# Side-chain substitutions in an antibody Fv modelled against a Mesorhizobium DUF982 protein

The starting design was an antibody Fv set against a largely helical site on a DUF982 domain-containing protein from Mesorhizobium.

Target: MAFAFSHLQSWRAIKMAAFIPITVYLNHKPTVVASIADAGTALQQPWPLMEKPSRLEAIRMIEECLAGHCSLQAAFAAFKAAASEQGLLK

Starting design: VH: QVQLKESGPGLVAPSQSLSITCTVSGFGLIYNAVSWIRQPPGKGLEWLGVIFSSGRTHYNSAFLSRLSISKDNSKSQVFLKMNSLQTDDTAIYYCVRVRLLPLDVWGAGTTVTVSS VL: DVLMTQTPLSLPVSLGDQASISCRSSQSLVSNDGNTGLEWYLQKPGQSPQLLIYKVSERASGVPDRFSGSGSGTDFTLKINRVEAEDLGLYYCFQTVQSPRTFGGGTKLEIK

Structure prediction before any mutation:
């Protein structure tokens, strides 16, 4: 249900909106994530818990979003949730 | 080390089906997509399709009616099946790891010749 | 389908020359997240293709800095600053924004 609002007409508006960048800390380095492609690249790095379901879901959602089948907002939210859960934000 | 290895039949008669197995190592199929690319002799590269980490597939529309991609995560294998082969399906067939968008690690390829 | 047009088809060079390869797409390669899905691949004689550049200008791991990519929208260029013997082969551009993903027709970099 979280996708019902965001996948409809707002996709066209979102194409023009800038992403709000977040910083994730991977390998003791701050990495700015400003796009879904950046989020996907970050997910391909070593994470503290590689098989955590939230991380696997973020991978799946970003793949679908890069293939044009999902909301950018939903994919980014899944990434942020996975990163937050593993202490990678801040 | 990330590796992909294609294993195919070599020679196939026209109108028959092609089956190729891609065995991967050094990464898990639940983490990365795998794409299939072919290269006819003396010609360029042609994207056939992809199977995502989720198991969802996308196919090049030119092959949609006769192409199927599947996988077995536990065996680290990706499968290509193509029906109704003709001589112009002769090519080297590659399986390739998709790291998000880029095709970052390629198999060595397997040559398939379609001939009577 | 997005048509990817490469020029030239063949590029004869001497070792140490600069080389420049053009790729033009029939549609914008800017995705809906603002990224540009343009990549470059090299296929050396007798080998599988290998990734050189992704996101227009990002070098893949292990790719020497004499390779650089540039461009935007529909018009892209790969440059090789000082061509070495190991750089010879077929160069392909590739778009990842529209399904089906499509390659350019290739540019053969070869010795004069």
């Amino acid at each position: 249900m979280a996708f019902a609002f965001s996948h409809l007409q707002s996709w066209r508006a979102i194409k023009m909106a800038a992403f709000i960048p977040i910083t994730v800390y991977l390998n003791h380095k701050p990495t700015v994530v400003a796009s879904i492609a950046d989020a996907g690249t970050a997910l391909q790095q070593p994470w503290p818990l590689m098989e955590k379901p939230s991380r696997l879901e973020a991978i799946r959602m970003i793949e679908e979003c890069l293939a044009g089948h999902c909301s950018l907002q939903a994919a980014f939210a899944a990434f942020k949730a996975a990163a937050s859960e593993q202490g990678l934000l801040k | 080390q990330v590796q992909l290895k294609e294993s195919g039949p070599g020679l196939v008669a026209p109108s028959q089906s092609l089956s190729i197995t891609c065995t991967v190592s050094g990464f898990g199929l639940i983490y990365n997509a795998v794409s299939w690319i072919r290269q006819p002799p003396g010609k360029g590269l042609e994207w056939l399709g992809v199977i995502f980490s989720s198991g969802r597939t996308h196919y090049n529309s030119a092959f949609l009616s006769r192409l199927s991609i599947s996988k077995d995560n536990s065996k680290s294998q990706v499968f290509l099946k193509m029906n109704s082969l003709q001589t112009d399906d002769t090519a080297i067939y590659y399986c390739v790891r998709v790291r998000l968008l880029p095709l970052d690690v390629w198999g060595a390829g397997t040559t398939v010749t379609v001939s009577s | 389908d997005v048509l990817m047009t490469q020029t030239p088809l063949s590029l004869p060079v001497s070792l140490g020359d600069q080389a420049s390869i053009s790729c033009r797409s029939s549609q914008s390669l800017v995705s809906n997240d603002g990224n540009t899905g343009l990549e470059w691949y090299l296929q050396k004689p007798g080998q599988s293709p290998q990734l050189l550049i992704y996101k227009v200008s990002e070098r893949a791991s292990g790719v020497p800095d004499r390779f650089s990519g540039s461009g935007s929208g529909t018009d892209f260029t790969l440059k090789i600053n000082r061509v070495e013997a190991e750089d010879l082969g077929l160069y392909y551009c590739f778009q990842t924004v529209q399904s089906p993903r499509t390659f350019g027709g290739g540019t053969k970099l070869e010795i004069k």

All structures here were computer models, and all binding outcomes were predictions from them rather than measurements. Numbering is sequential along each chain. HC and LC mark the antibody's heavy and light chains, and unprefixed residues belong to the target.

CDR-H1 lay against Q44, E51 and L56, while CDR-H2 followed the helix bearing R60, E63, E64 and A67 out to loop residue H69. CDR-H3 met G40, Q44 and L66. The light chain sat by I36, A37 and L72, with LC K55 forming a salt bridge to D38.

## 1. HC Y31->F

HC Y31, in CDR-H1, hydrogen-bonded to E51 and rested against L56. Predicted binding was stronger with phenylalanine, and this mutant became the running best. The ring lay against M50, E51 and L56, while HC I30 gained contact with E51 and LC D33 with I36. Shedding the hydroxyl probably let the ring settle into a mostly greasy patch, outweighing the lost hydrogen bond.

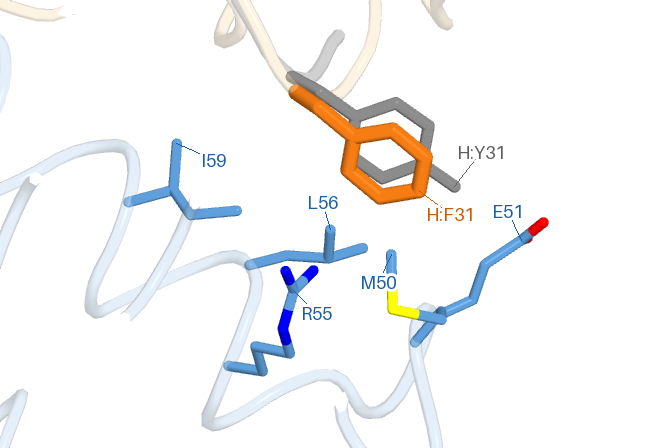
HC Y31->F near M50, E51 and L56, with the old side chain gray, the new one orange and target residues blue. Here and below, any dashes link polar atoms that lie close in one sampled model; the text counts only contacts that most of the models share.

## 2. HC H58->Y

In the running best, HC H58 of CDR-H2 only grazed H69. Tyrosine came out ahead in the prediction and was carried forward. It hydrogen-bonded to E64 and lay against A67 and H69, although HC R56 lost some packing with E64. The longer side chain seemed able to cover the helix end while offering its hydroxyl to the carboxylate.

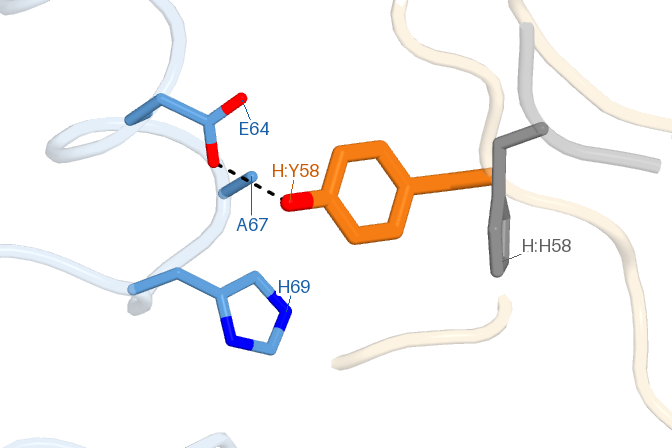
HC H58->Y beside E64, A67 and H69.

## 3. HC G28->K and HC S53->T

HC G28 in CDR-H1 had no lasting target contact, while HC S53 in CDR-H2 hydrogen-bonded to E63 through both backbone and side chain. The pair was predicted to be beneficial, and both joined the running best.

HC K28 formed a salt bridge with E51. HC T53 kept serine's hydrogen bonds and added packing against I59 and E63, though HC R99 lost a hydrogen bond to Q44. Either the new charge pair or the extra methyl could have helped, since neither was tested alone.

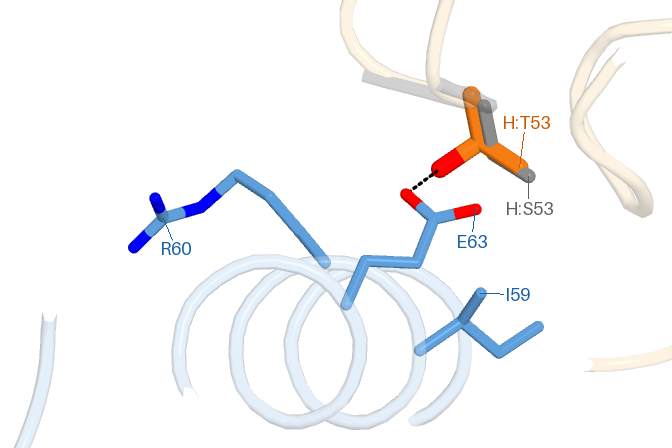
HC S53->T with I59, R60 and E63.

## 4. LC N32->I

LC N32, in CDR-L1, just brushed L72. Isoleucine was predicted to be neutral and was not kept. It did settle against L72, but a hydrophobic contact at this edge of the site apparently added little.

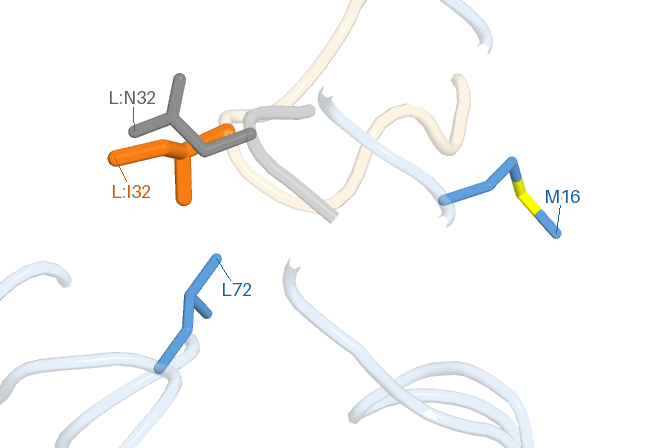
LC N32->I near M16 and L72.

## 5. HC F31->H and HC F52->D

HC F31 covered M50, E51 and L56, and HC F52 in CDR-H2 lay over E63 and A67. This mutant fell far behind the running best in the prediction.

HC H31 touched M50 and hydrogen-bonded to its backbone, but let go of E51 and L56. HC D52 put a negative charge close to E63, and HC Y58 lost hydrogen bonds to E64 and H69. Charge repulsion and poorer hydrophobic cover were both plausible causes, and their shares could not be separated.

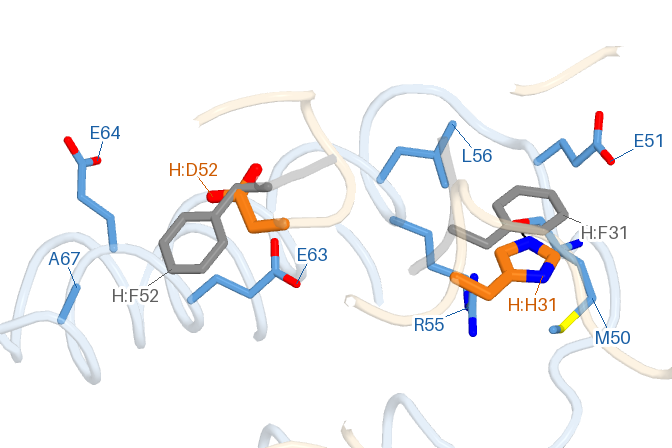
HC F31->H and HC F52->D with M50, E51, L56, E63 and A67.

## 6. HC N32->R and HC R99->N

HC N32 in CDR-H1 hydrogen-bonded to Q44, and HC R99 in CDR-H3 leaned against the same residue. Predicted binding was essentially unchanged, so the running best stood. The positions had traded roles, with HC R32 supplying the packing and HC N99 the hydrogen bond, which may explain the tie. LC D33 also lost its contacts with S35 and I36.

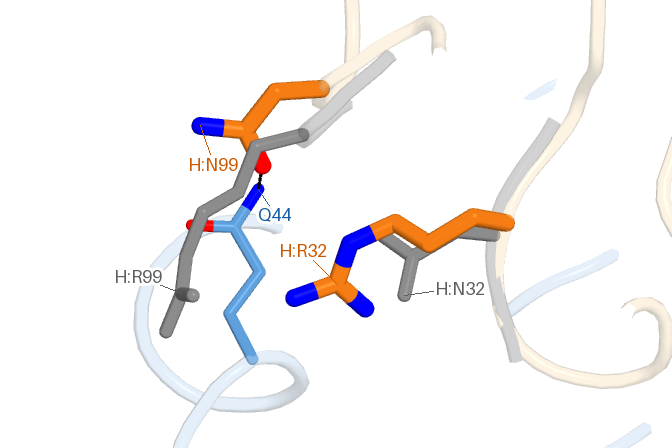
HC N32->R and HC R99->N around Q44.

## 7. HC A33->S

HC A33, in CDR-H1, had only a faint contact with E63. Serine came out level in the prediction and was set aside. Its hydroxyl found no steady partner on the target, and the only gain was some packing of HC Y58 against E64.

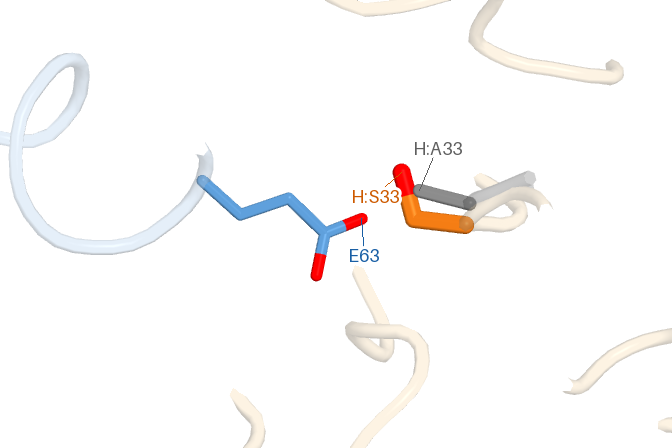
HC A33->S near E63.

## 8. HC L101->F

HC L101, in CDR-H3, rested on L66. Phenylalanine made no clear difference to predicted binding, and leucine stayed. The ring reached A37 as well as L66, but leucine presumably already covered the useful surface.

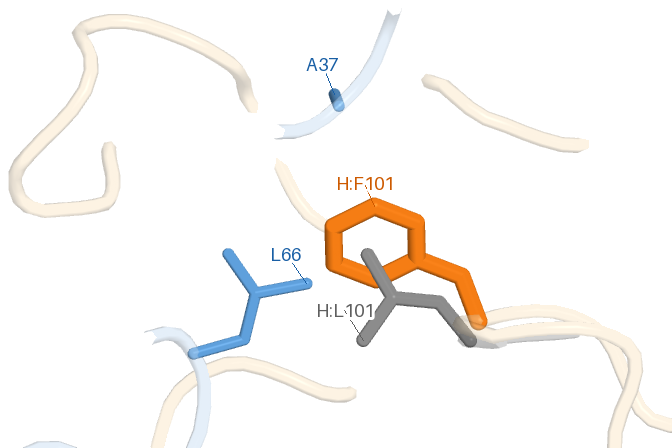
HC L101->F with A37 and L66.

## 9. HC L100->Y

HC L100, also in CDR-H3, nestled against G40, I62 and L66. The substitution was predicted to be neutral and was not adopted. Tyrosine kept those contacts and added A37, while HC K28 gained packing with E51. Small target residues such as G40 and A37 probably left room for a ring without rewarding it.

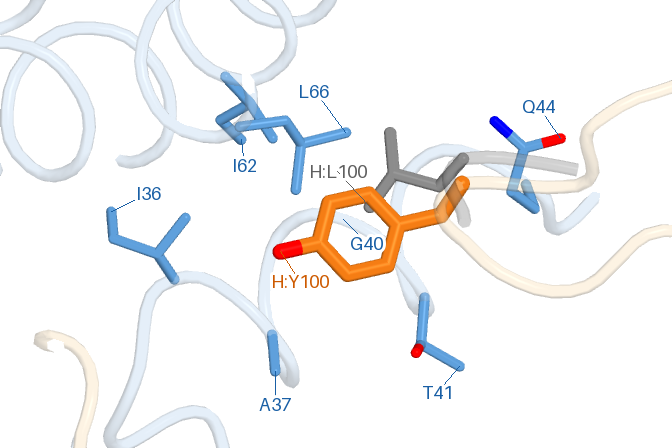
HC L100->Y among A37, G40, I62 and L66.

## 10. HC F31->I and LC S31->K

HC F31 spanned M50, E51 and L56, whereas LC S31 in CDR-L1 had no regular target contact. Predicted binding was weaker, and the pair was dropped.

HC I31 touched I59 instead of the ring's former partners, and LC K31 still engaged nothing. HC T53 lost I59, HC Y58 its hydrogen bond to H69, and LC D33 its contact with S35. Losing the ring was the likelier cause, though the lysine could not be excluded.

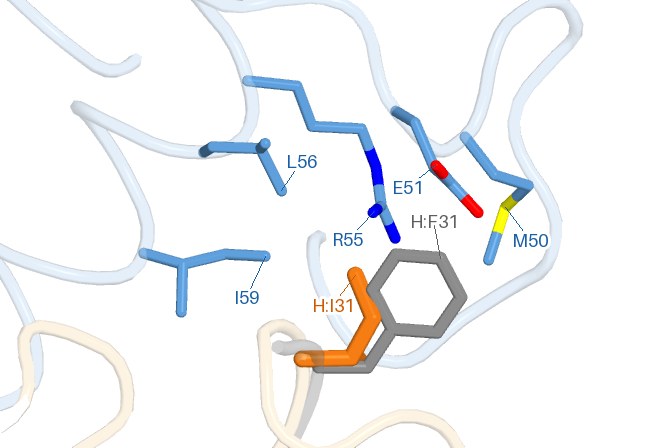
HC F31->I near M50, E51, L56 and I59.

## 11. HC F52->L and HC R56->K

In CDR-H2, HC F52 covered E63 and A67, and HC R56 lay along E64 in a salt bridge. The prediction put this mutant on a par with the running best, which stayed.

HC L52 touched only E63, and HC K56 retained the salt bridge. HC Y58 lost its hydrogen bond to H69, while HC K28 gained packing with E51. Preserving a hydrophobe and a positive charge was apparently enough.

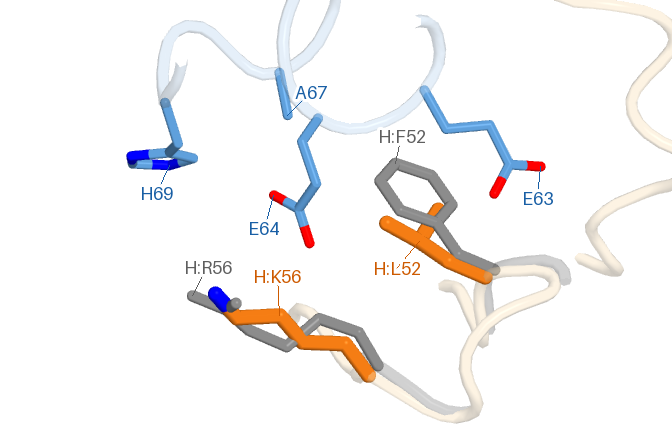
HC F52->L and HC R56->K with E63, E64 and A67.

## 12. HC F31->V

Here the ring lying against M50, E51 and L56 was replaced with nothing else changed. The substitution was predicted to be strongly deleterious and was discarded. Valine merely skimmed Q44, R55, L56 and I59. Hydrophobicity alone was therefore insufficient, probably because a short, branched side chain could not reach across the patch.

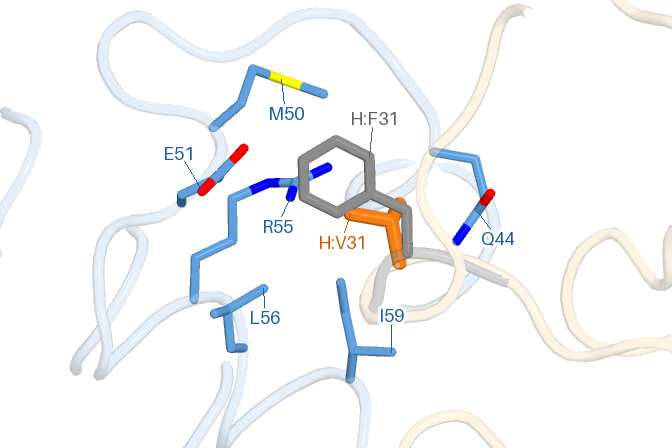
HC F31->V amid Q44, M50, E51, R55, L56 and I59.

## 13. HC F31->M and HC L101->T

HC F31 contacted M50, E51 and L56, and HC L101 contacted L66. The mutant came out behind in the prediction, so neither substitution was kept.

HC M31 held M50 and L56 but not E51, and HC T101 scarcely reached L66. The salt bridge from HC R56 to E64 and the hydrogen bond from HC Y58 to H69 also disappeared. Thinner hydrophobic packing at either substituted position could have been responsible.

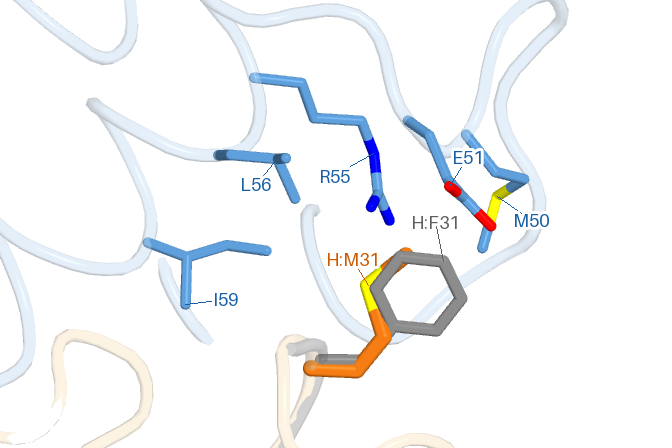
HC F31->M beside M50, E51 and L56.

## 14. LC N32->H

LC N32 sat at the fringe of L72. With histidine, predicted binding stayed about the same, and asparagine was retained. The ring lay against L72, while LC D33 lost its S35 contact and its hydrogen bond to the I36 backbone. As with isoleucine, reaching L72 brought no net benefit.

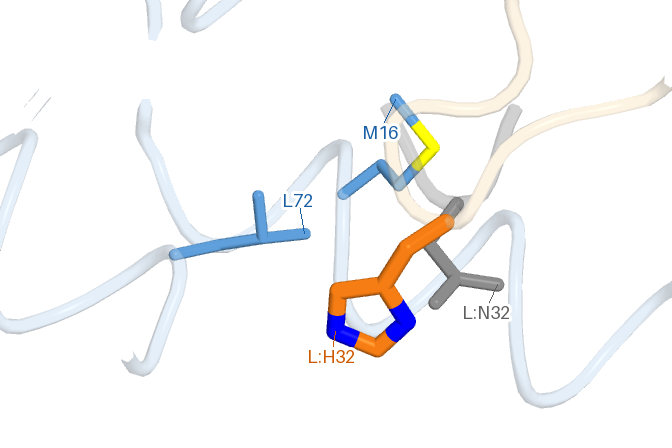
LC N32->H near M16 and L72.

## 15. HC A33->K and HC R56->Q

HC A33 grazed E63, and HC R56 formed its salt bridge with E64. Together the substitutions were predicted to be deleterious, leaving the running best in place.

HC K33 made no salt bridge with E63, and HC Q56 hardly met E64. Elsewhere, HC K28 gained packing with E51 and LC D33 lost S35. The missing charge pair was a likely cause, given that lysine had been tolerated at HC 56, but the added bulk at HC 33 may also have mattered.

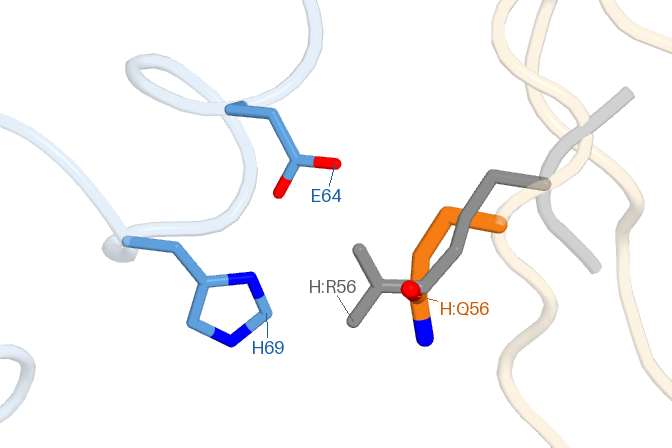
HC R56->Q with E64 and H69.

## 16. HC F52->L

HC F52, lying over E63 and A67, was now changed to leucine alone. The mutant tied with the running best in the prediction and did not replace it. Leucine kept E63 and gave up A67, suggesting that this position did not require an aromatic ring.

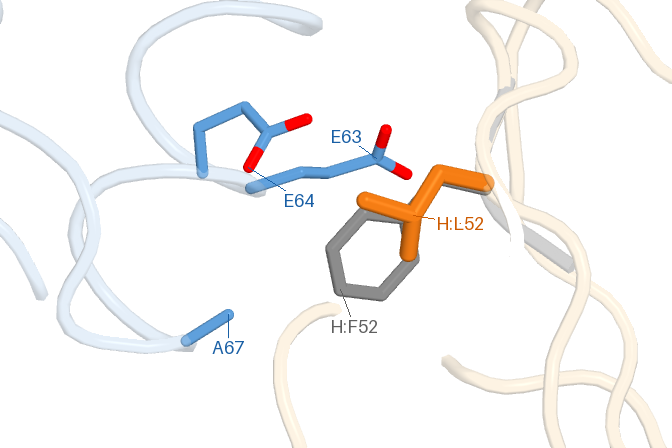
HC F52->L near E63, E64 and A67.

## 17. LC D33->Y

LC D33, in CDR-L1, touched S35 and I36 and hydrogen-bonded to the backbone of I36 and A37, much like a cap on the start of that helix. Tyrosine was predicted to be neutral and was not carried forward. It gave up those contacts and leaned against L66, so new packing may have offset the lost hydrogen bonds.

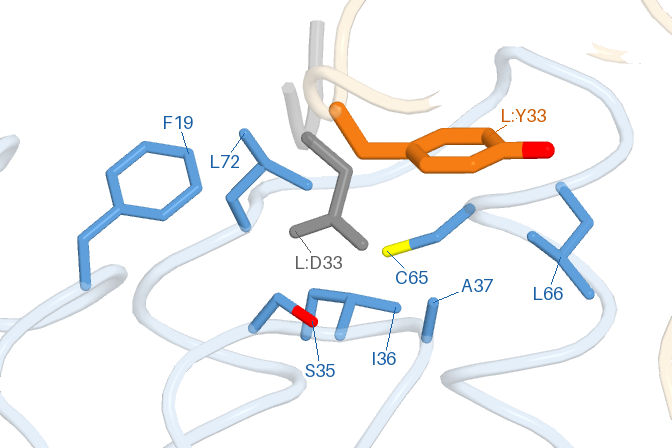
LC D33->Y with S35, I36, A37 and L66.

## What the predictions favored

The overall best was the third mutant, carrying HC G28->K, HC Y31->F, HC S53->T and HC H58->Y. Its predicted binding was much stronger than the starting design's, and its interface was modelled with confidence.

Final design: VH: QVQLKESGPGLVAPSQSLSITCTVSGFKLIFNAVSWIRQPPGKGLEWLGVIFTSGRTYYNSAFLSRLSISKDNSKSQVFLKMNSLQTDDTAIYYCVRVRLLPLDVWGAGTTVTVSS VL: DVLMTQTPLSLPVSLGDQASISCRSSQSLVSNDGNTGLEWYLQKPGQSPQLLIYKVSERASGVPDRFSGSGSGTDFTLKINRVEAEDLGLYYCFQTVQSPRTFGGGTKLEIK

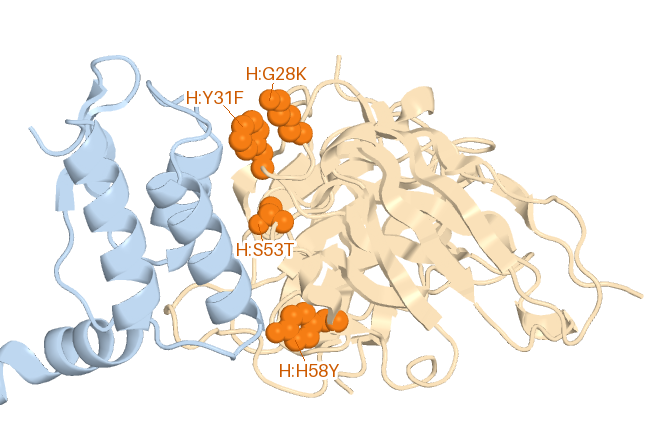
The final complex, with the target pale blue, the binder pale orange and side chains that differ from the start as orange spheres.

The clearest predicted preference was for a broad, nonpolar ring at HC 31, spanning M50, E51 and L56. Phenylalanine beat tyrosine and valine directly, and every double mutant that replaced it fell behind.

Around the target's glutamates, the predictions favored positive charges and hydrogen-bond donors. Tyrosine at HC 58 helped by itself, and arginine or lysine at HC 56 paired with E64. Lysine at HC 28, facing E51, and threonine at HC 53, facing E63 and I59, helped as a pair.

Phenylalanine or leucine suited HC 52, and leucines at HC 100 and HC 101 sufficed for the surface around L66. Extra bulk in CDR-H3 and the substitutions tried in CDR-L1 brought no predicted gain. The main thing to avoid was a small side chain at HC 31. On the less certain evidence of double mutants, the predictions also argued against an acid at HC 52, a neutral residue at HC 56 and a small polar one at HC 101.